# Mutants of a Minibinder Against a WYL Domain-Containing Protein

The target is a WYL domain-containing protein from Prochlorothrix hollandica.

Target sequence: MDTLEVELLLQGSLAFRYRSKGNQDLSVVWDEHQPIKRVIRRTHSLFWLFREVRAYGLDCYIGGPSLVRDRFVAETRSLLAQYESTEVEI

Starting binder sequence: SDEKIERMKEFLRAMIREAERLLEGKERGEDEEELRRELQASANAIDNKINENLSDEEADYVDPLILQFVAIVIRFFQ

Co-folded model of the target and the binder:
């Protein structure tokens, strides 16, 4: 896969502190009606994108494509399930 | 430096006061579209000032003020 365009929605103080990633960020603009910065990111690696998104915590939301967001959700749920299913019996 | 951080805090406090005035204007029924454009201009100014003057470490010191501004913007659009 050569590249994929992903929409990231940034809120909180991240919206004011986010620095453009140069050529990868095809667009970095304020939303017209919300304190949200919208980033269109060209990425060739969902692994590295998801690592970045996780680092931003709740201040970053994957707006689309829905396939990318759904993958992120599924991976996050798998991680959560791993920890919830490993309880130790006494 | 301490002087740079303090000047940035003063700038942010001024922007917060302006945002509060814009929100009060909306509540009084003033031209909402003009107020929105002024609020967006304030957001752009904060964005530019932070990016031009502060490292990420320095920006940590002003996060509470950034979040105060964000809270006013959220109320403006409710």
């Amino acid at each position: 896969m050569d590249t994929l365009e992903v929409e990231l929605l940034l809120q909180g103080s991240l919206a004011f502190r986010y620095r453009s990633k140069g050529n990868q960020d095809l667009s970095v603009v304020w939303d017209e009606h919300q304190p949200i910065k919208r980033v269109i990111r060209r990425t060739h690696s969902l692994f590295w994108l998801f690592r970045e998104v996780r680092a931003y915590g709740l201040d970053c939301y994957i707006g689309g494509p829905s396939l990318v967001r759904d993958r992120f959700v599924a991976e996050t749920r798998s991680l959560l399930a791993q920890y919830e299913s490993t309880e130790v019996e006494i | 430096s301490d002087e740079k951080i303090e000047r940035m805090k003063e700038f942010l406090r001024a922007m917060i006061r302006e945002a509060e005035r814009l929100l009060e204007g909306k509540e009084r029924g003033e031209d909402e579209e003009e107020l929105r454009r002024e609020l967006q201009a304030s957001a752009n100014a904060i964005d530019n000032k932070i990016n031009e003057n502060l490292s990420d470490e320095e920006a940590d010191y002003v996060d509470p003020l950034i979040l105060q501004f964000v809270a006013i913007v959220i109320r403006f659009f409710q």

None of the binders here has been made or tested: structures and binding effects alike are computed predictions.

## L67M

Would L67M, a substitution in the binder's helix 3, tighten or loosen the grip on the target?

Result: Neither, likely. The mutant is predicted to bind about as well as the parent sequence, which stays unchanged.

L67 lies against the target's G12 and S13, and M67 does the same. Both side chains are nonpolar and similar in size, which probably explains the small effect. Nearby, the binder's D63 loses its packing on the target's R17, at no clear predicted cost.

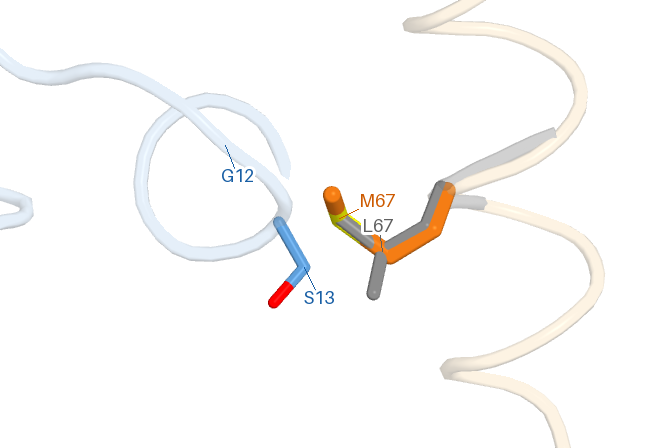
L67M in close-up: old side chain gray, new one orange, target residues G12 and S13 blue. These views use one predicted model apiece and draw its polar contacts as dashes; the description keeps to bonds found in a majority of the models.

## F69Y

With F69Y, also in helix 3, is binding to the target tightened or loosened?

Result: Tightened, by the look of the prediction. Y69 is carried forward in a new parent sequence.

F69 sits against the target's F16, and Y69 keeps that contact. Tyrosine is still aromatic, so it can plausibly do the same job while adding a polar hydroxyl. Two neighbors also gain contacts: the binder's V70 with the target's G12, and F77 with Q34. Which of these matters most, the contacts don't settle.

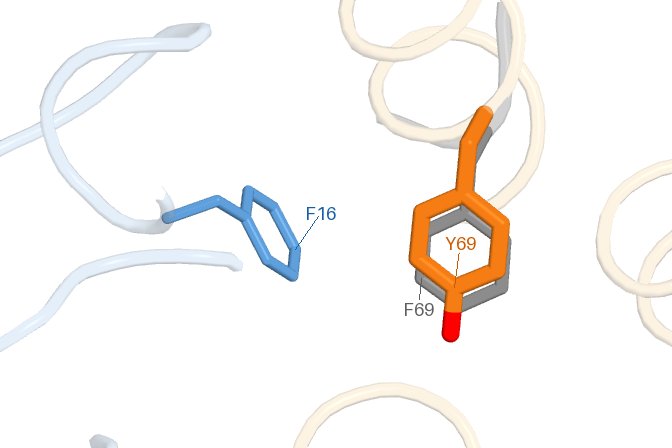
F69Y in close-up, with the target's F16.

## D63S

Consider D63S, one helical turn before L67. Does it raise, lower, or preserve binding to the target?

Result: Lowers it, and by a large margin in the prediction. The parent sequence keeps D63.

D63 hydrogen-bonds to the target's S13 and forms a salt bridge with its R17. With S63, the model no longer gives a trustworthy pose, so there are no new contacts to read. The likely reason is charge: serine is polar but neutral, and cannot pair with arginine as an acid does.

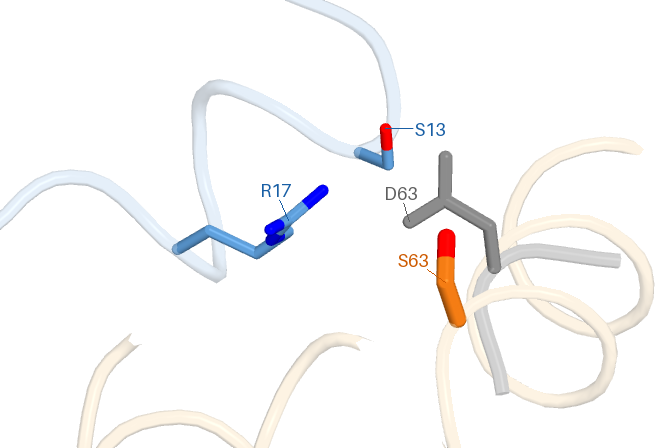
D63S in close-up, with the target's S13 and R17.

## D47E + L54W + F77I

Does D47E + L54W + F77I weaken binding?

Result: Yes, it does, with a large predicted loss. None of the three is kept.

In the parent sequence, D47 in helix 2 packs on the target's W30 and pairs with K37. L54, in the loop, makes a backbone hydrogen bond to R19, and F77, near the end of helix 3, packs on H33 and Q34. The mutant has no dependable pose. Since the three substitutions arrive together, the loss cannot be assigned to any one of them.

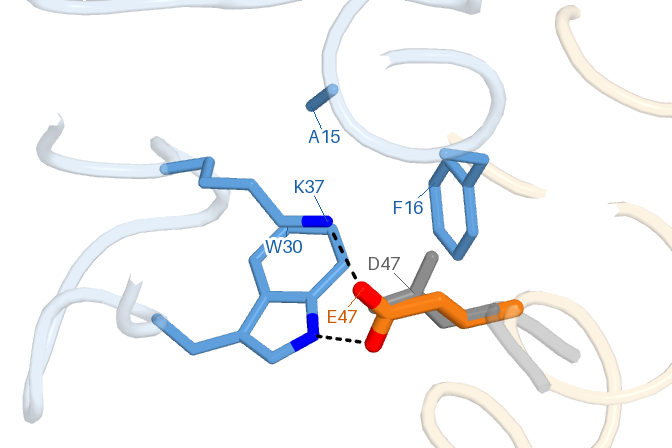
D47E in close-up, with the target's A15, F16, W30 and K37.

## I50L

Would I50L, in helix 2, tighten or loosen the grip on the target?

Result: Loosen it, severely, according to the prediction. I50 stays.

This one is a puzzle. I50 only grazes the target's F16 and R19, and leucine is just as greasy and just as large. Yet the mutant's binding pose can't be trusted. The contacts don't explain why.

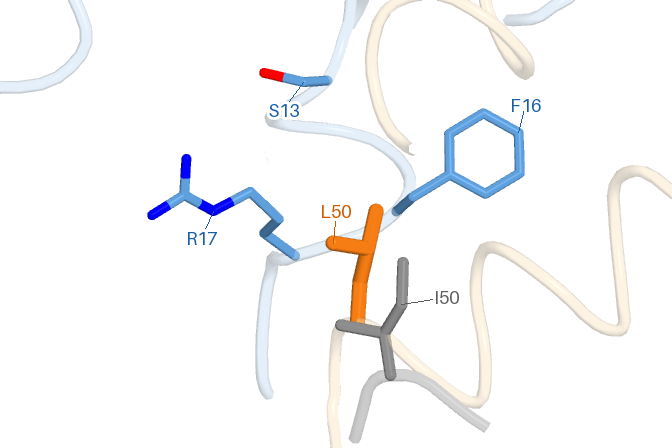
I50L in close-up, laid onto the earlier design's pose, with the target's S13, F16 and R17.

## D47W + D56E + A59Y

With D47W + D56E + A59Y, is binding to the target tightened or loosened?

Result: Loosened, by the look of the prediction. The parent sequence stands.

The new side chains are busy. W47 packs on the target's F16, V28 and K37, and hydrogen-bonds to the backbone of Y18. E56 keeps D56's backbone hydrogen bond to R17 and packs on R19. Y59 packs on F16 and R17, and reaches the backbone of S13. But the binder's N44, N51 and D63 lose hydrogen bonds to W30, R19 and S13. Perhaps the added bulk disturbs these older contacts; no single substitution can be blamed.

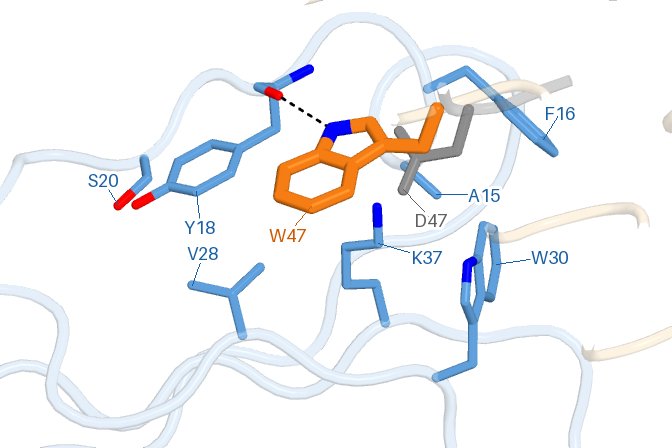
D47W in close-up, with target residues including F16, Y18, V28, W30 and K37.

## N44M + I50F

Consider N44M + I50F, both in helix 2. Does the pair raise, lower, or preserve binding to the target?

Result: Lowers it, the model predicts. Neither substitution is kept.

F50 gains packing on the target's F16 and R17, where I50 had only grazed the surface. M44, however, cannot replace N44's hydrogen bond to W30, because its side chain is nonpolar. The binder's N51 also loses its backbone hydrogen bond to R19, and L67 and F77 each lose a contact. More packing at one position evidently doesn't guarantee a better predicted interface.

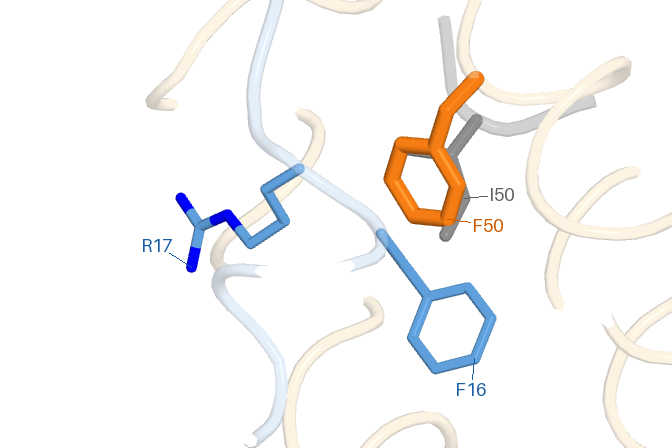
I50F in close-up, with the target's F16 and R17.

## A43P + I50L

Does A43P + I50L weaken binding?

Result: Yes, it does, in the prediction. The parent sequence keeps A43 and I50.

A43, in helix 2, packs on the target's F16 and W30; P43 keeps only W30. L50 now packs on F16. Nearby, the binder's Q40 gains a hydrogen bond to the backbone of E32, while R36 loses its own. Proline generally suits the middle of a helix poorly, which may contribute, but I50L has already fared badly alone, so the blame stays shared.

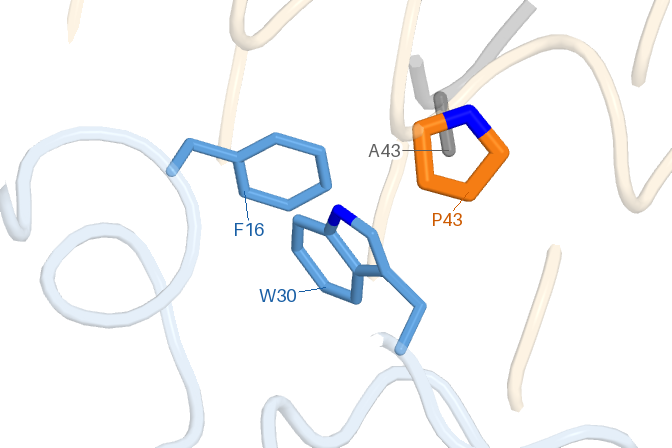
A43P in close-up, with the target's F16 and W30.

## I50T + L67N + V73W

Would I50T + L67N + V73W tighten or loosen the grip on the target?

Result: Loosen it, as predicted. All three positions revert to the parent sequence.

T50 gains a hydrogen bond to the backbone of the target's F16, and W73 still packs on P35, as V73 did. N67 is weaker in its place, hardly meeting S13, where L67 packed on both G12 and S13. Swapping a greasy side chain for a polar one may be part of the cost. The binder's N44 and I66 also lose contacts, so the cause isn't isolated.

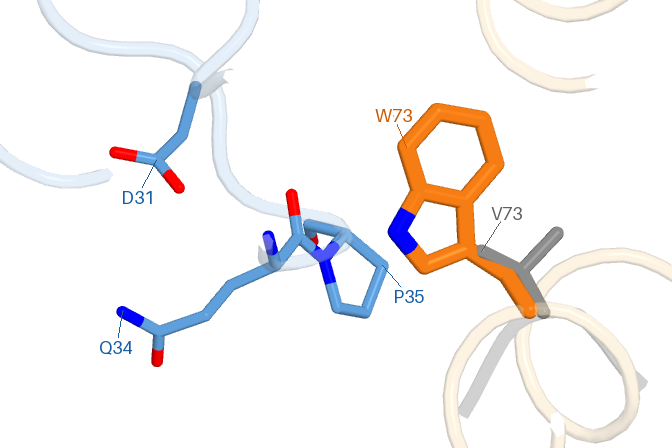
V73W in close-up, with the target's D31, Q34 and P35.

## N44M + I50Y

With N44M + I50Y, is binding to the target tightened or loosened?

Result: Loosened, by the look of the prediction, and heavily. The parent sequence remains.

Compare this with N44M + I50F. The only difference is the hydroxyl on residue 50, yet the predicted loss is larger and the pose is no longer reliable. Beside M44, then, tyrosine looks worse than phenylalanine, perhaps because its added polarity is poorly accommodated there.

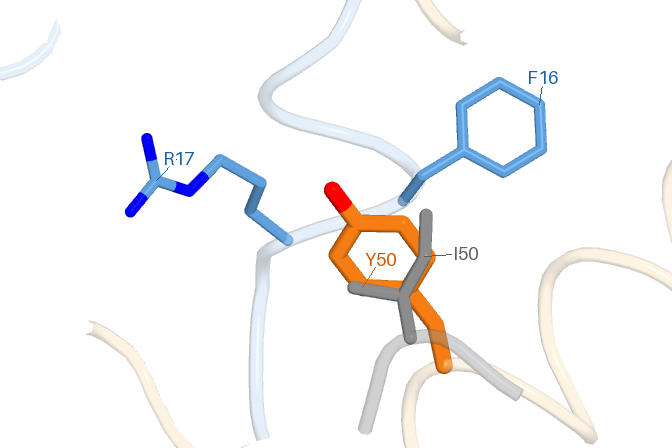
I50Y in close-up, with the target's F16 and R17.

## L67F

Consider L67F. Does it raise, lower, or preserve binding to the target?

Result: Lowers it, with a large predicted drop. L67 stays.

Methionine was tolerated here, against the target's G12 and S13. Phenylalanine is also nonpolar, but it is bulkier and rigid, and the model finds no convincing pose for it. Size is the likely difference.

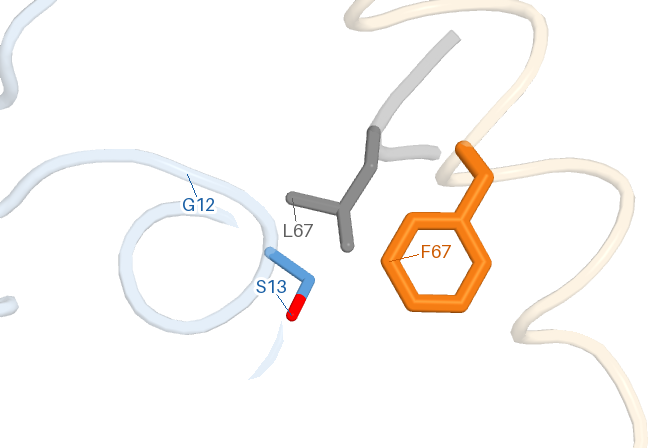
L67F in close-up, with the target's G12 and S13.

## V70M

Does V70M, in helix 3, weaken binding?

Result: No, predicted binding looks unaffected. The parent sequence keeps V70.

V70 packs on the target's G12 and F16. M70 holds on to F16 and trades G12 for W30. Elsewhere the binder's D56 gains a salt bridge with R19, while N44 loses its hydrogen bond to W30. One nonpolar side chain replaces another, and the gains and losses seem to balance.

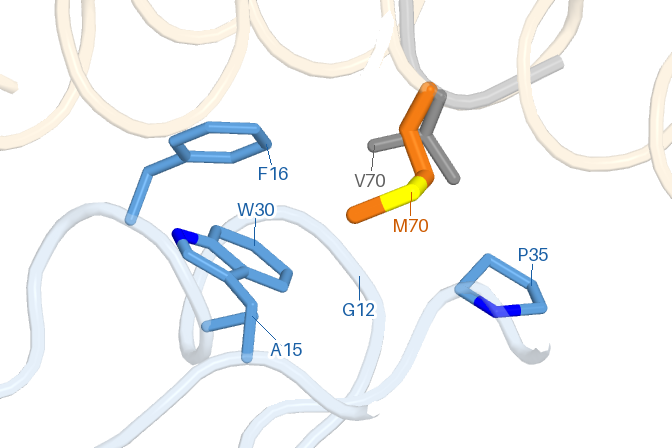
V70M in close-up, with target residues including G12, F16 and W30.

## L39I + A43N

Would L39I + A43N, both in helix 2, tighten or loosen the grip on the target?

Result: Tighten it, the model predicts. I39 and N43 join Y69 in the new parent sequence.

Residue 39 has no steady contact with the target before or after. N43 packs on the target's F16 and W30, just as A43 did. Meanwhile the binder's R36 gives up its hydrogen bond to the backbone of E32 and packs on H33. The contacts hardly explain the gain, and the two substitutions aren't separated.

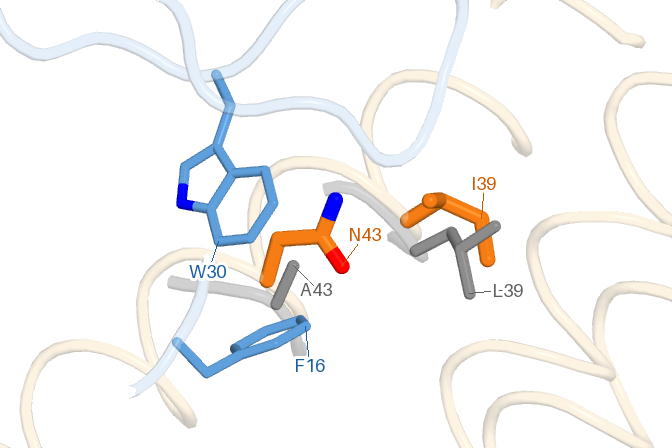
L39I and A43N in close-up, with the target's F16 and W30.

## S55D

With S55D, in the loop before helix 3, is binding to the target tightened or loosened?

Result: Loosened, by the look of the prediction, and by a lot. S55 stays.

An acid near the target's R19 might sound attractive. S55 only brushes that arginine, though, and D55 leaves no pose worth trusting. Opposite charges nearby are evidently not enough, and the contacts don't say why.

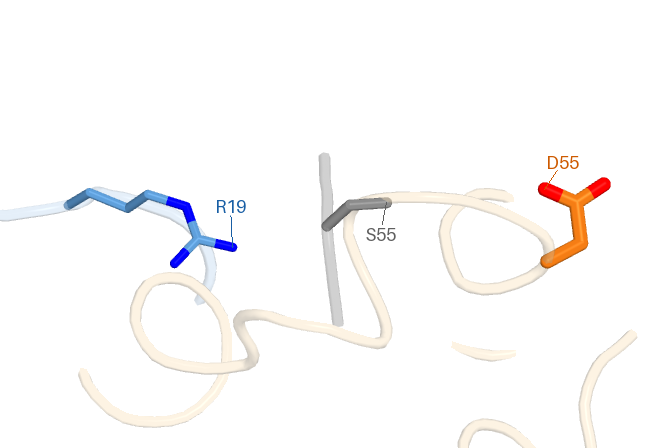
S55D in close-up, laid onto the earlier design's pose, with the target's R19.

## A59T

Consider A59T, in helix 3. Does it raise, lower, or preserve binding to the target?

Result: Lowers it, with a large predicted loss. A59 stays.

A59 packs on the target's R17. Threonine is larger and more polar, and the mutant yields no secure pose. Whether threonine is inherently unsuitable here, this mutant alone can't show.

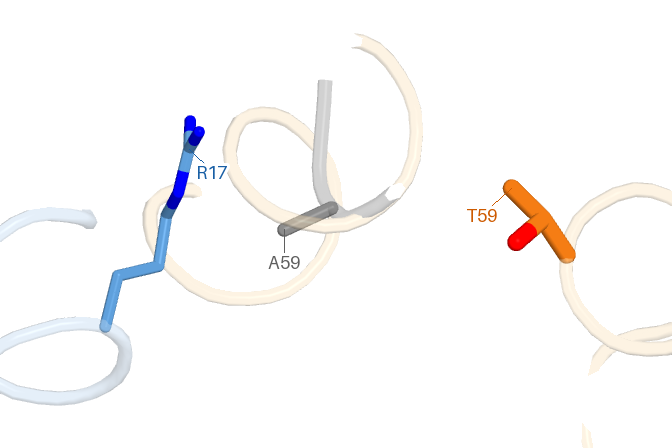
A59T in close-up, laid onto the earlier design's pose, with the target's R17.

## A59T + D63E

Does A59T + D63E weaken binding?

Result: No, predicted binding looks unaffected. The parent sequence is unchanged.

T59 now packs on R17, as A59 did. E63 keeps both the hydrogen bond to the target's S13 and the salt bridge with R17, and also packs on S13. Set against A59T alone, D63E makes the difference: beside T59, the longer acid appears to rescue the predicted interface while preserving the charge.

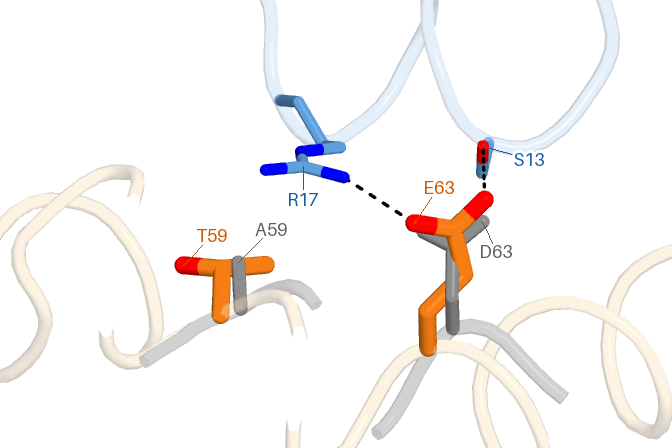
A59T and D63E in close-up, with the target's S13 and R17.

## Q40N + D47A + D63E

Would Q40N + D47A + D63E tighten or loosen the grip on the target?

Result: Tighten it, according to the prediction. All three substitutions enter the parent sequence.

N40 hydrogen-bonds to the backbone of the target's E32, which Q40 only grazed. A47 gives up the salt bridge with K37 and packs on F16 instead. E63 retains D63's links to S13 and R17. The binder's N51 gains a side-chain hydrogen bond to the backbone of Y18, while L67 and I74 lose their packing. The new polar contacts may outweigh those losses, but the credit belongs to the trio.

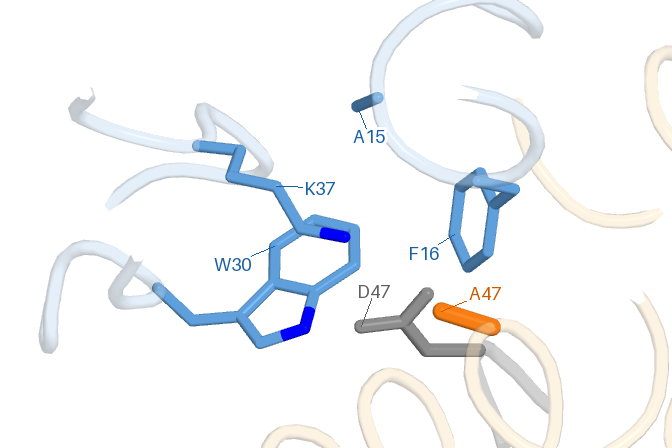
D47A in close-up, with the target's A15, F16, W30 and K37.

## The final sequence

The best design carries L39I, Q40N, A43N, D47A, D63E and F69Y, and is predicted to bind far better than the starting binder.

Final binder sequence: SDEKIERMKEFLRAMIREAERLLEGKERGEDEEELRREINASNNAIANKINENLSDEEADYVEPLILQYVAIVIRFFQ

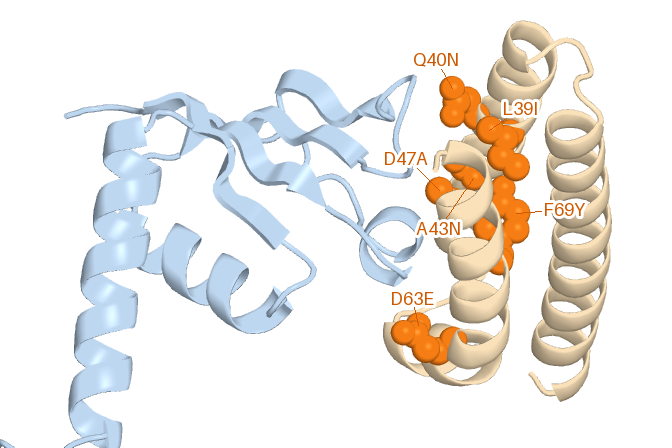
The whole final complex: target pale blue, binder pale orange, side chains that differ from the start shown as orange spheres.

## What this target wants from a binder

The predictions favor an acid at position 63, facing the target's S13 and R17. Aspartate and glutamate both work there; serine fares far worse. D60 also pairs with R17, though it is never varied.

Around the target's F16, they favor a snug, largely nonpolar surface from I46, A47, I66, Y69 and V70, with N43 reaching both F16 and W30. An aromatic side chain suits position 69. Position 47 can do without its charge in the final combination.

At the edges, N40 and N51 offer polar side chains to the target's backbone, while V73 and F77 cover P35.

What to avoid? Every change tried at I50 accompanies a predicted loss, though only leucine is tested alone. At 67, methionine passes and phenylalanine does not. S55D fares badly, and A59T does so unless D63E comes with it. Above all, the predictions favor keeping a well-fitted interface over adding bulk for extra contacts.